# Nanobody mutations against a Bacilli lipopolysaccharide biosynthesis glycosyltransferase

The target is a lipopolysaccharide biosynthesis glycosyltransferase from Bacilli.

Target sequence: MNADIAGLYQTELGNNLVAACHDQSVHYIEPLQTYIRDCLGIDPDKYVNSGVLVMNCLAMRDEGFVDKFLQLLSTYQFNSIAPDQDYLNEICSGRIKLLDPRWDAMPNDFDPEMTGPYLIHYNLSYKPWHFEEVKYGSYFWQVAKETPFYKDLQKQLAAFSDQDRKEELAKMQSMVDMVCKNLHDPQNWFHVKREIKVTL

Starting nanobody, numbered sequentially along the chain: EVQLVESGGGLVQAGGSLGLSCSASGLEVRLANHGWYRQAPGKQREFVARISMFGGTQYADTVKGRFTISRDNAKNTVYLQMNSLKPEDTAVYYCSSKIPGEKDYWGQGTLVTVSS

Folding the sequences together gives this model.
């Protein structure tokens, strides 16, 4: 984390339930954009990452967020790629404040590093202790040098073979395959919402 | 052991079309990010297009709407479809591949000449 978290905590929500960053993976994982639009019925440009949230806990409690979440999980049970994130985006639709993207900088091999990240979210297969040239890796290793884990993390990186990396990337492809499978689900959430006039 | 071999270059008239191919061996196209770059005589190599291992694409402003990058994972091949070609598109075109955590790999290039 490269910034004082007090600035994030002091975020003015107004009538919004949460504040979060746009999920940048939507731009480089092509079938994910189609899934969000056609299977969830959500604007991909407004779809947020749930890794960093500012929440109006009082409003969420008063408006039954947990009950709505349980309805999605237990009653409707639609096929979801990222249940917590998909449900958040659905329940809070129209009530989400977009944060400065520097609050949720996520490494990937496609996009260049952003200048001046506040918080780096090492997710999925882009871990600095598995991959030598991960984006934002210098920020991780600067902090790691000051911990008792530094030597063990270096050993993990050295021991992670080319085959291990290939297997980790193949797991990422399995997630994309799951997205593609969901594109053909006739009982997707967007279809359910339109047919039975769900109110959350 | 990784090899990228470009093909499909040649001479074409302005306004015409040309399709480039990049056949890969020693890597799986499905598990890498790919790009096309070009270098005109006396100029620096410049970005043309790229495709992520997850299918997302980006293009240089000078080729948007005219060029399309694609891949066929089953054939282990990356493509660049070039339409509405201009003399300014004359260059050697290079295929590039990046496996996360490894160095960039480059092909030998294929010459595209666009005559007026």
């Amino acid at each position: 984390m490269n910034a004082d978290i007090a600035g994030l905590y002091q975020t003015e929500l107004g009538n919004n339930l949460v504040a979060a960053c746009h999920d940048q993976s939507v731009h480089y994982i092509e079938p994910l954009q189609t899934y969000i639009r056609d299977c969830l019925g959500i604007d991909p440009d407004k779809y947020v990452n749930s890794g960093v949230l500012v929440m109006n806990c009082l409003a969420m409690r008063d408006e039954g967020f947990v009950d709505k979440f349980l309805q999605l999980l237990s009653t409707y049970q639609f096929n979801s790629i990222a249940p917590d994130q998909d449900y958040l985006n659905e329940i809070c639709s129209g009530r989400i404040k977009l944060l400065d993207p520097r609050w949720d900088a996520m490494p990937n091999d496609f996009d260049p590093e952003m200048t001046g990240p506040y918080l780096i979210h090492y997710n999925l297969s882009y871990k600095p202790w598995h991959f030598e040239e991960v984006k934002y890796g210098s920020y991780f290793w600067q902090v790691a040098k000051e911990t008792p884990f530094y030597k063990d993390l270096q050993k993990q990186l050295a021991a992670f073979s080319d085959q291990d990396r290939k297997e980790e990337l193949a797991k990422m492809q399995s997630m994309v395959d799951m997205v593609c499978k969901n594109l053909h689900d006739p009982q997707n959430w967007f279809h359910v919402k339109r047919e039975i006039k769900v109110t959350l | 052991e990784v090899q990228l071999v470009e093909s499909g270059g040649g001479l074409v008239q302005a306004g015409g079309s040309l399709g480039l191919s990049c056949s890969a061996s020693g890597l799986e196209v499905r598990l890498a990010n790919h790009g096309w770059y070009r270098q005109a005589p006396g100029k620096q190599r410049e970005f043309v297009a790229r495709i992520s291992m997850f299918g997302g694409t980006q293009y240089a402003d000078t080729v948007k709407g005219r060029f399309t990058i694609s891949r066929d994972n089953a054939k282990n091949t990356v493509y660049l479809q070039m339409n509405s070609l201009k003399p300014e598109d004359t260059a050697v075109y290079y295929c590039s591949s990046k496996i996360p955590g490894e160095k960039d790999y480059w092909g030998q290039g294929t010459l595209v000449t666009v005559s007026s």

Every structure and binding outcome described here is a computational prediction, not a measurement.

## Glu102→His

In silico, the Glu102→His mutant's affinity is on par with that of the starting nanobody, which remains the working design. Glu102, in CDR3, sits close to another negative charge, the target's Asp162. Histidine removes that pairing but only grazes target Glu133 and Arg165.

Elsewhere, binder Ser52 trades its hydrogen bond to target Tyr28 for one to Glu30. Binder Phe54 gains contact with target Pro31 but loses its Tyr28 packing and its backbone bond to Glu30, while binder Asn33 settles against target Phe110. These gains and losses may cancel.

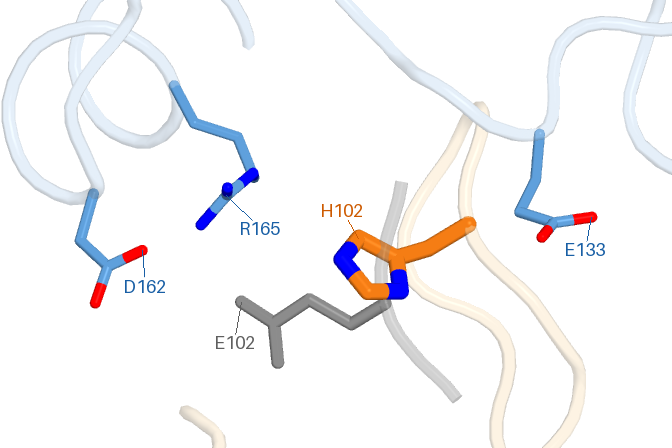
Glu102→His beside target Glu133, Asp162 and Arg165, with the old side chain gray, the new one orange and target residues blue. Dashes in these pictures mark polar contacts in a single prediction; the text follows the consensus of the predictions, so the two can differ.

## Phe54→Asp

Phe54→Asp is expected to weaken the complex greatly. Phe54, in CDR2, nestles among the target's Tyr28, Ile29, Met172, Gln173 and Val176, and shares a backbone hydrogen bond with Glu30. The mutant cannot be placed reliably on the target, so its contacts are unknown. Aspartate probably loses the ring's packing and brings a charge that is costly to bury in this largely nonpolar patch.

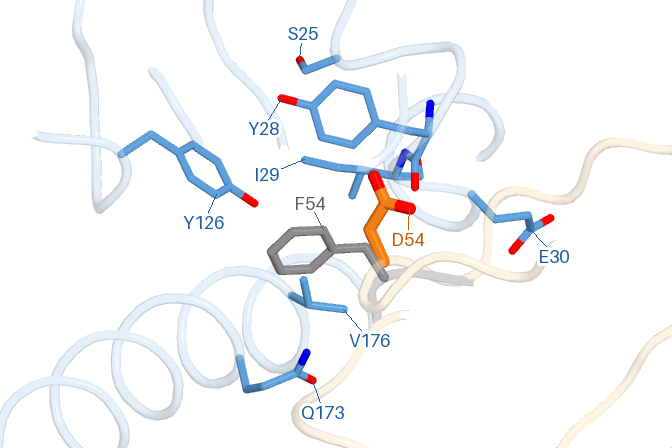
Phe54→Asp laid onto the earlier design's pose, with target residues including Tyr28, Ile29, Glu30 and Val176.

## Phe54→Arg

The predicted outcome for Phe54→Arg is a large loss of affinity. No dependable binding geometry emerges. Arginine is long and partly aliphatic, yet it apparently cannot replace the ring against target Tyr28, Ile29 and Val176. Since both charges fare badly, the patch seems to need a nonpolar partner.

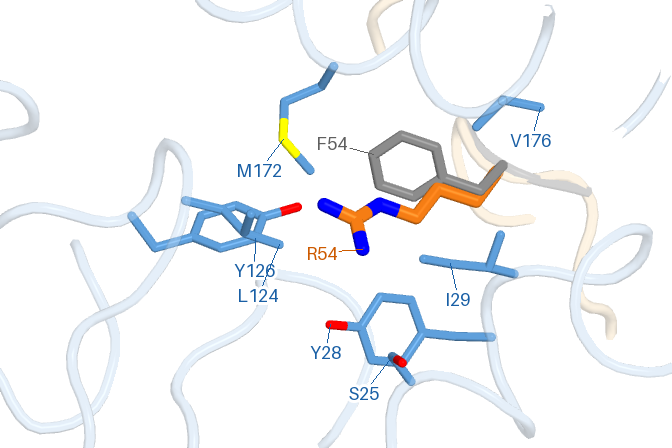
Phe54→Arg laid onto the earlier design's pose, with target residues including Tyr28, Ile29, Met172 and Val176.

## Asn33→Asp

Following Asn33→Asp, the nanobody is predicted to bind less tightly. Asn33, in CDR1, lightly brushes the target's Asp109 and Phe110, and the mutant's placement is uncertain. The mutation keeps nearly the same shape but removes a hydrogen-bond donor and adds a negative charge, so repulsion from Asp109 is a plausible cause.

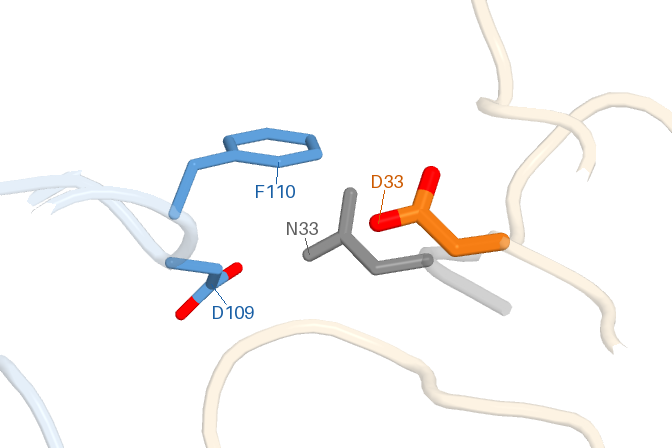
Asn33→Asp beside target Asp109 and Phe110.

## Phe54→Val

Against the target, the Phe54→Val mutant performs worse than the working design in the predictions, though the drop is smaller than with aspartate or arginine. Its contacts cannot be assigned with confidence. Valine is nonpolar but probably too short to span the patch from target Tyr28 to Val176, suggesting that size and shape matter too.

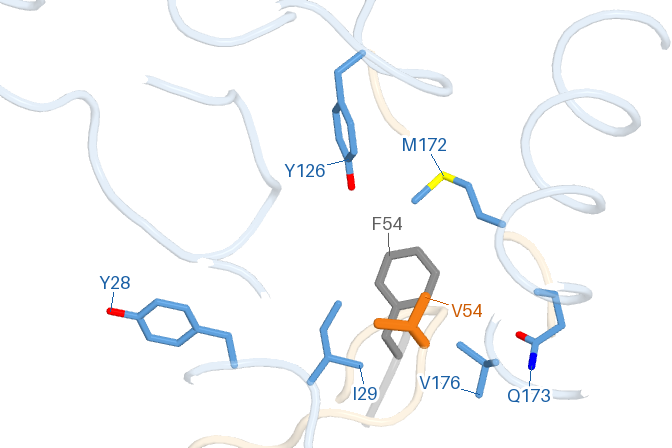
Phe54→Val among target residues including Tyr28, Ile29, Met172 and Val176.

## Thr57→Tyr

With Thr57→Tyr, computed binding comes out weaker than for the working design. Thr57, in CDR2, makes only glancing contact with target Phe110, and the mutant has no well-defined bound position. A bulky ring might disturb the neighbouring binder residues Gly56, whose backbone bonds to that of target Tyr28, and Gln58, which rests against Phe110. The contacts do not settle the cause.

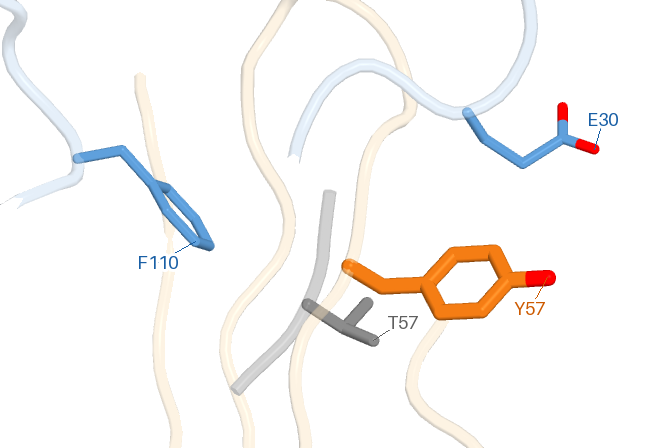
Thr57→Tyr with target Glu30 and Phe110.

## Leu31→His

In silico, the Leu31→His mutant's affinity declines relative to the working design. Leu31, in CDR1, lies against the target's Lys166 and Leu169, a helical surface whose aliphatic portions suit leucine. The mutant's binding mode is unresolved. Histidine's rigid, polar ring may fit that surface awkwardly.

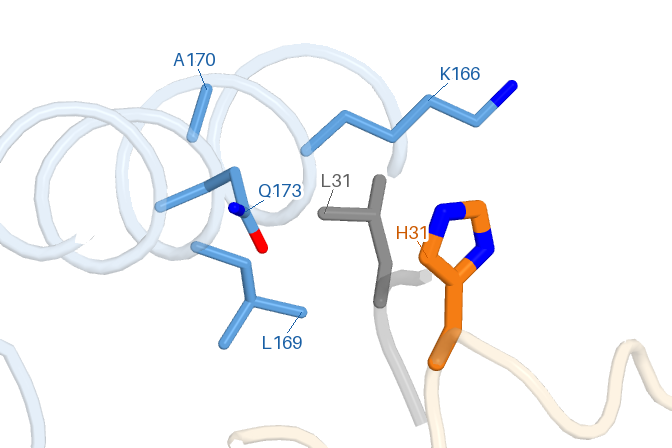
Leu31→His beside target Lys166, Leu169, Ala170 and Gln173.

## Phe54→Glu

Phe54→Glu is expected to weaken the complex severely. Again, no trustworthy arrangement replaces the ring's contacts with target Tyr28, Ile29, Met172, Gln173 and Val176. Glutamate's extra length over aspartate brings no rescue, supporting the inference that this patch disfavors charge. The working design keeps Phe54.

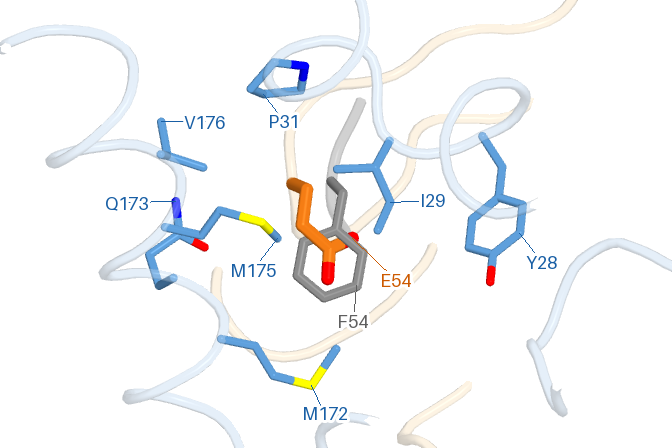
Phe54→Glu among target residues including Tyr28, Ile29, Met172 and Val176.

## Leu31→Asp

The prediction for Leu31→Asp is essentially no change in affinity, and the mutation is not kept. Leucine's packing against target Lys166 and Leu169 disappears, and aspartate finds no lasting partner. The binder also loses Glu28's salt bridge to target Lys166, Arg30's backbone hydrogen bond to target Gln173 and Met53's contact with target Leu169.

The contacts do not explain why these losses cost so little. The result does suggest that histidine's penalty involves more than the removal of leucine.

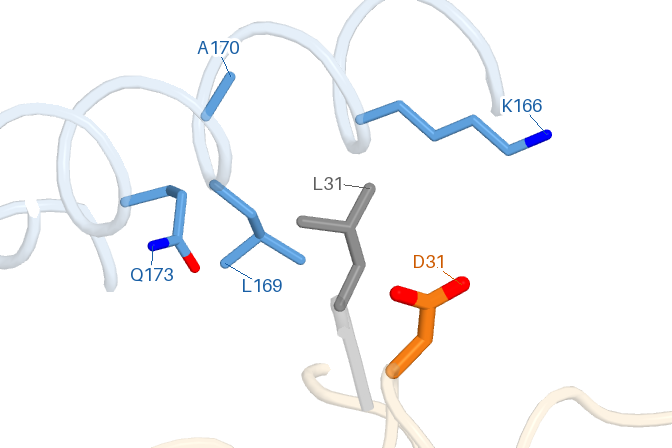
Leu31→Asp with target Lys166, Leu169, Ala170 and Gln173.

## Gly55→Asn

Following Gly55→Asn, the nanobody is predicted to hold the target less tightly. Gly55 only skims target Tyr28 and Glu30, but its CDR2 neighbours Phe54 and Gly56 both bond to the target's backbone. The mutant cannot be positioned with confidence. Glycine may permit a loop shape or close approach that a side chain hinders.

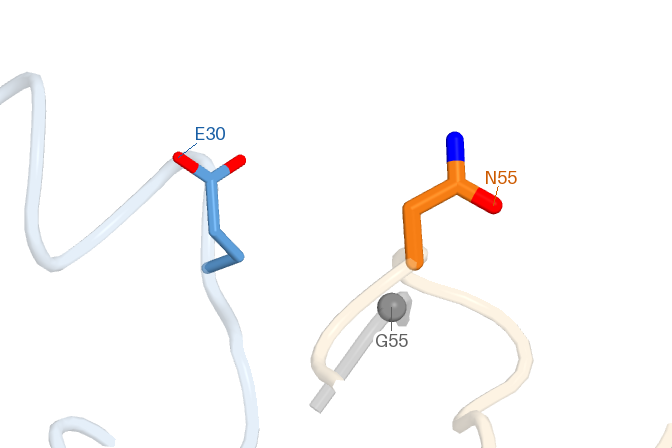
Gly55→Asn beside target Glu30.

## Pro100→Ser

The Pro100→Ser mutant is modelled to perform on par with the working design, so proline stays. Pro100, in CDR3, rests against the target's Asp109, Phe131 and Leu169. Serine retains the latter two contacts and hydrogen-bonds to Asp109. Meanwhile, binder Leu31 gains contact with target Ala170, and binder Glu28 loses its salt bridge to target Lys166. A small polar side chain appears to be an even trade here.

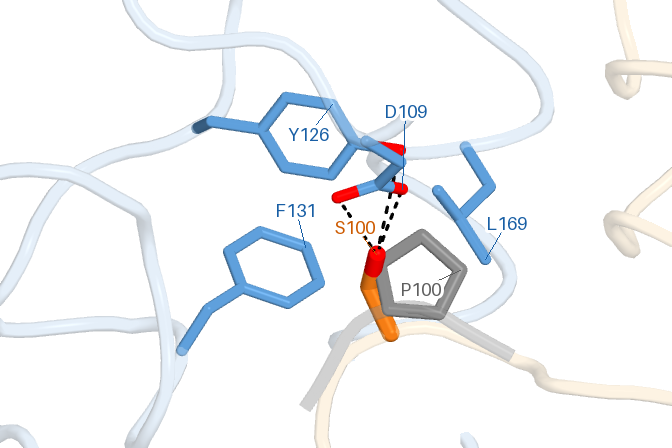
Pro100→Ser among target Asp109, Tyr126, Phe131 and Leu169.

## Glu102→Leu

With Glu102→Leu, predicted binding comes out stronger, and this mutant becomes the working design. Leucine removes the negative charge near target Asp162 and lies against target Arg165. The gain comes despite the loss of binder Glu28's salt bridge to target Lys166 and binder Pro100's contact with target Phe131.

Histidine also removes the charge, but without benefit. Relief of repulsion may therefore be only part of the explanation, with leucine's packing supplying the rest.

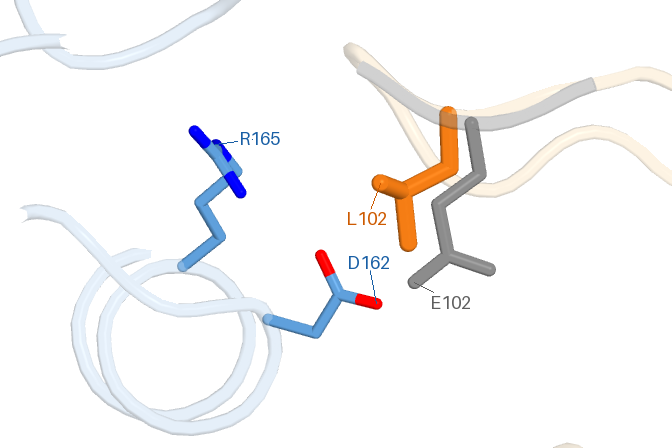
Glu102→Leu beside target Asp162 and Arg165.

## Gly101→Leu

In silico, the Gly101→Leu mutant's affinity falls far below that of the working design, which now carries Leu102. Gly101, in CDR3, has only faint contact with the target's Asp109, Phe131 and Glu132. The mutant yields no reliable complex. A branched hydrocarbon may crowd these acidic loops while offering their polar groups nothing to bond with.

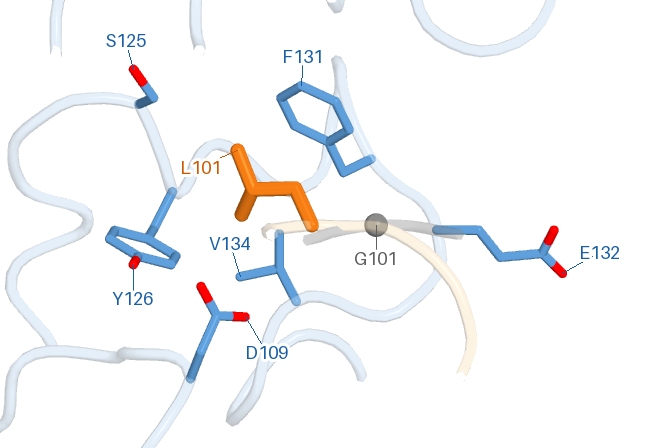
Gly101→Leu among target residues including Asp109, Tyr126, Phe131 and Glu132.

## Gly101→Asp

Gly101→Asp is expected to strengthen the complex, and it joins Leu102 in the working design. Where glycine hardly engages, aspartate fits against target Phe131, Glu132 and Glu133 and forms a salt bridge with Arg165. It hydrogen-bonds to the backbone of Glu132 and Glu133, and its own backbone also bonds to Glu133. These interactions apparently outweigh the repulsion from the two glutamates: an acidic loop can still welcome a carboxylate through its backbone NH groups.

Binder Lys98 also gains a salt bridge to target Glu133, and binder Asn33 a hydrogen bond to target Asp109. Binder Pro100 recovers contact with target Phe131 but gives up Leu169.

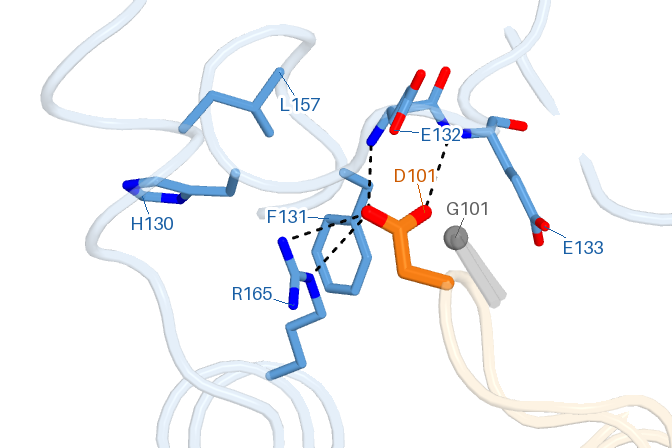
Gly101→Asp among target residues including Phe131, Glu132, Glu133 and Arg165.

## Val29→Phe

The predicted outcome for Val29→Phe is a gain of affinity, and the mutation is carried forward with Asp101 and Leu102. Neither side chain at this CDR1 position touches the target consistently. Around it, binder Glu28 and Leu31 gain packing against target Lys166, and binder Asn33 against target Phe110. Binder Asp101 also no longer sits close to the charge of target Glu132. The benefit is probably indirect, perhaps because the larger ring adjusts how CDR1 sits.

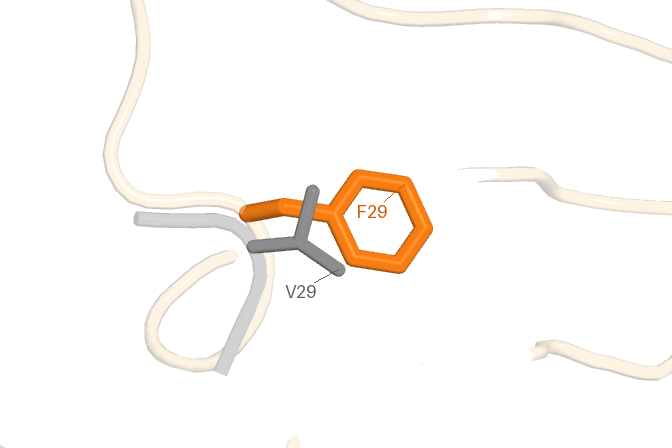
Val29→Phe, with no target residue close enough to be drawn.

## Pro100→Tyr

The Pro100→Tyr mutant is predicted to perform far worse than the working design and is set aside. In that design, Pro100 is surrounded by target Asp109, Tyr126, Phe131 and Leu169. Tyrosine instead lies against target Asp162, Arg165 and Lys166, suggesting that it is too large for a space that accepts proline or serine.

Binder Asp101 also loses the hydrogen bond from its backbone to target Glu133. Binder Ser52 and Met53 lose their packing against target Tyr28 and Gln173, respectively.

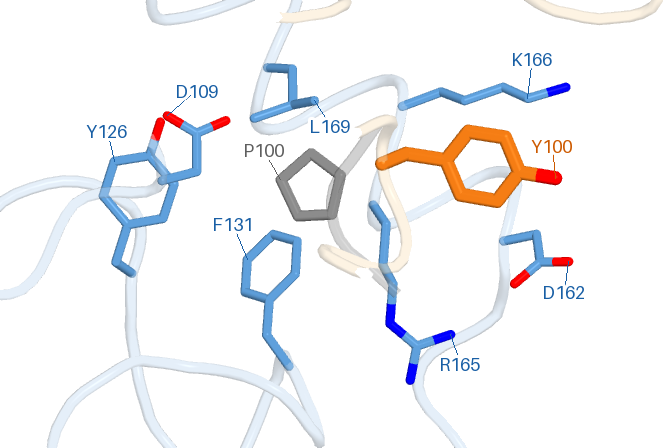
Pro100→Tyr with target Asp109, Tyr126, Phe131, Asp162, Arg165, Lys166 and Leu169.

## Val29→Phe/Gly101→Asp/Glu102→Leu

The best design overall carries Val29→Phe/Gly101→Asp/Glu102→Leu. Its predicted binding is far better than the starting nanobody's, and its interface is modelled with moderate confidence.

Final sequence: EVQLVESGGGLVQAGGSLGLSCSASGLEFRLANHGWYRQAPGKQREFVARISMFGGTQYADTVKGRFTISRDNAKNTVYLQMNSLKPEDTAVYYCSSKIPDLKDYWGQGTLVTVSS

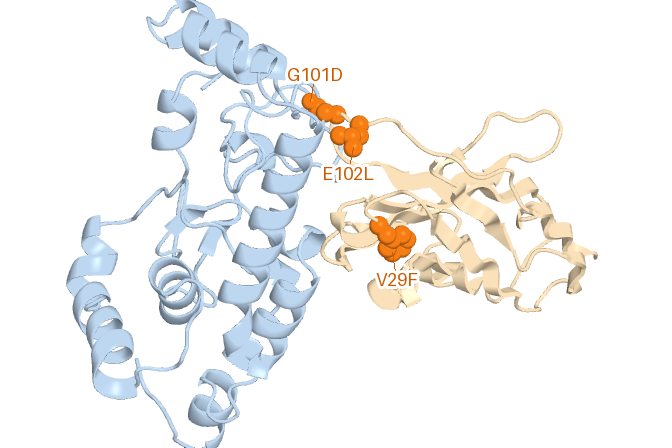
The whole final complex, with the target pale blue, the binder pale orange and the side chains that differ from the start as orange spheres.

## What the target wants from a binder

The predictions favor a large nonpolar side chain at binder position 54, facing target Tyr28, Ile29, Met172 and Val176, with phenylalanine the best of those tried. Around it, binder Ser52 and Gly56 bond to the backbone of target Tyr28, while binder Asn33, Arg50 and Gln58 gather around target Phe110. Binder Leu31 and Met53 cover the helix at target Leu169, although position 31 tolerates aspartate.

In CDR3, they favor a compact proline or serine at 100, aspartate at 101 to engage target Arg165 and the Glu132–Glu133 backbone, and nonpolar leucine at 102 beside target Asp162. Binder Lys98 supplies a positive partner for target Glu133. In CDR1, phenylalanine at 29 appears to help indirectly.

The predictions argue most strongly against charge at binder position 54, a bulky ring at 100 and leucine at 101. They also disfavor valine at 54, histidine at 31, aspartate at 33, asparagine at 55 and tyrosine at 57.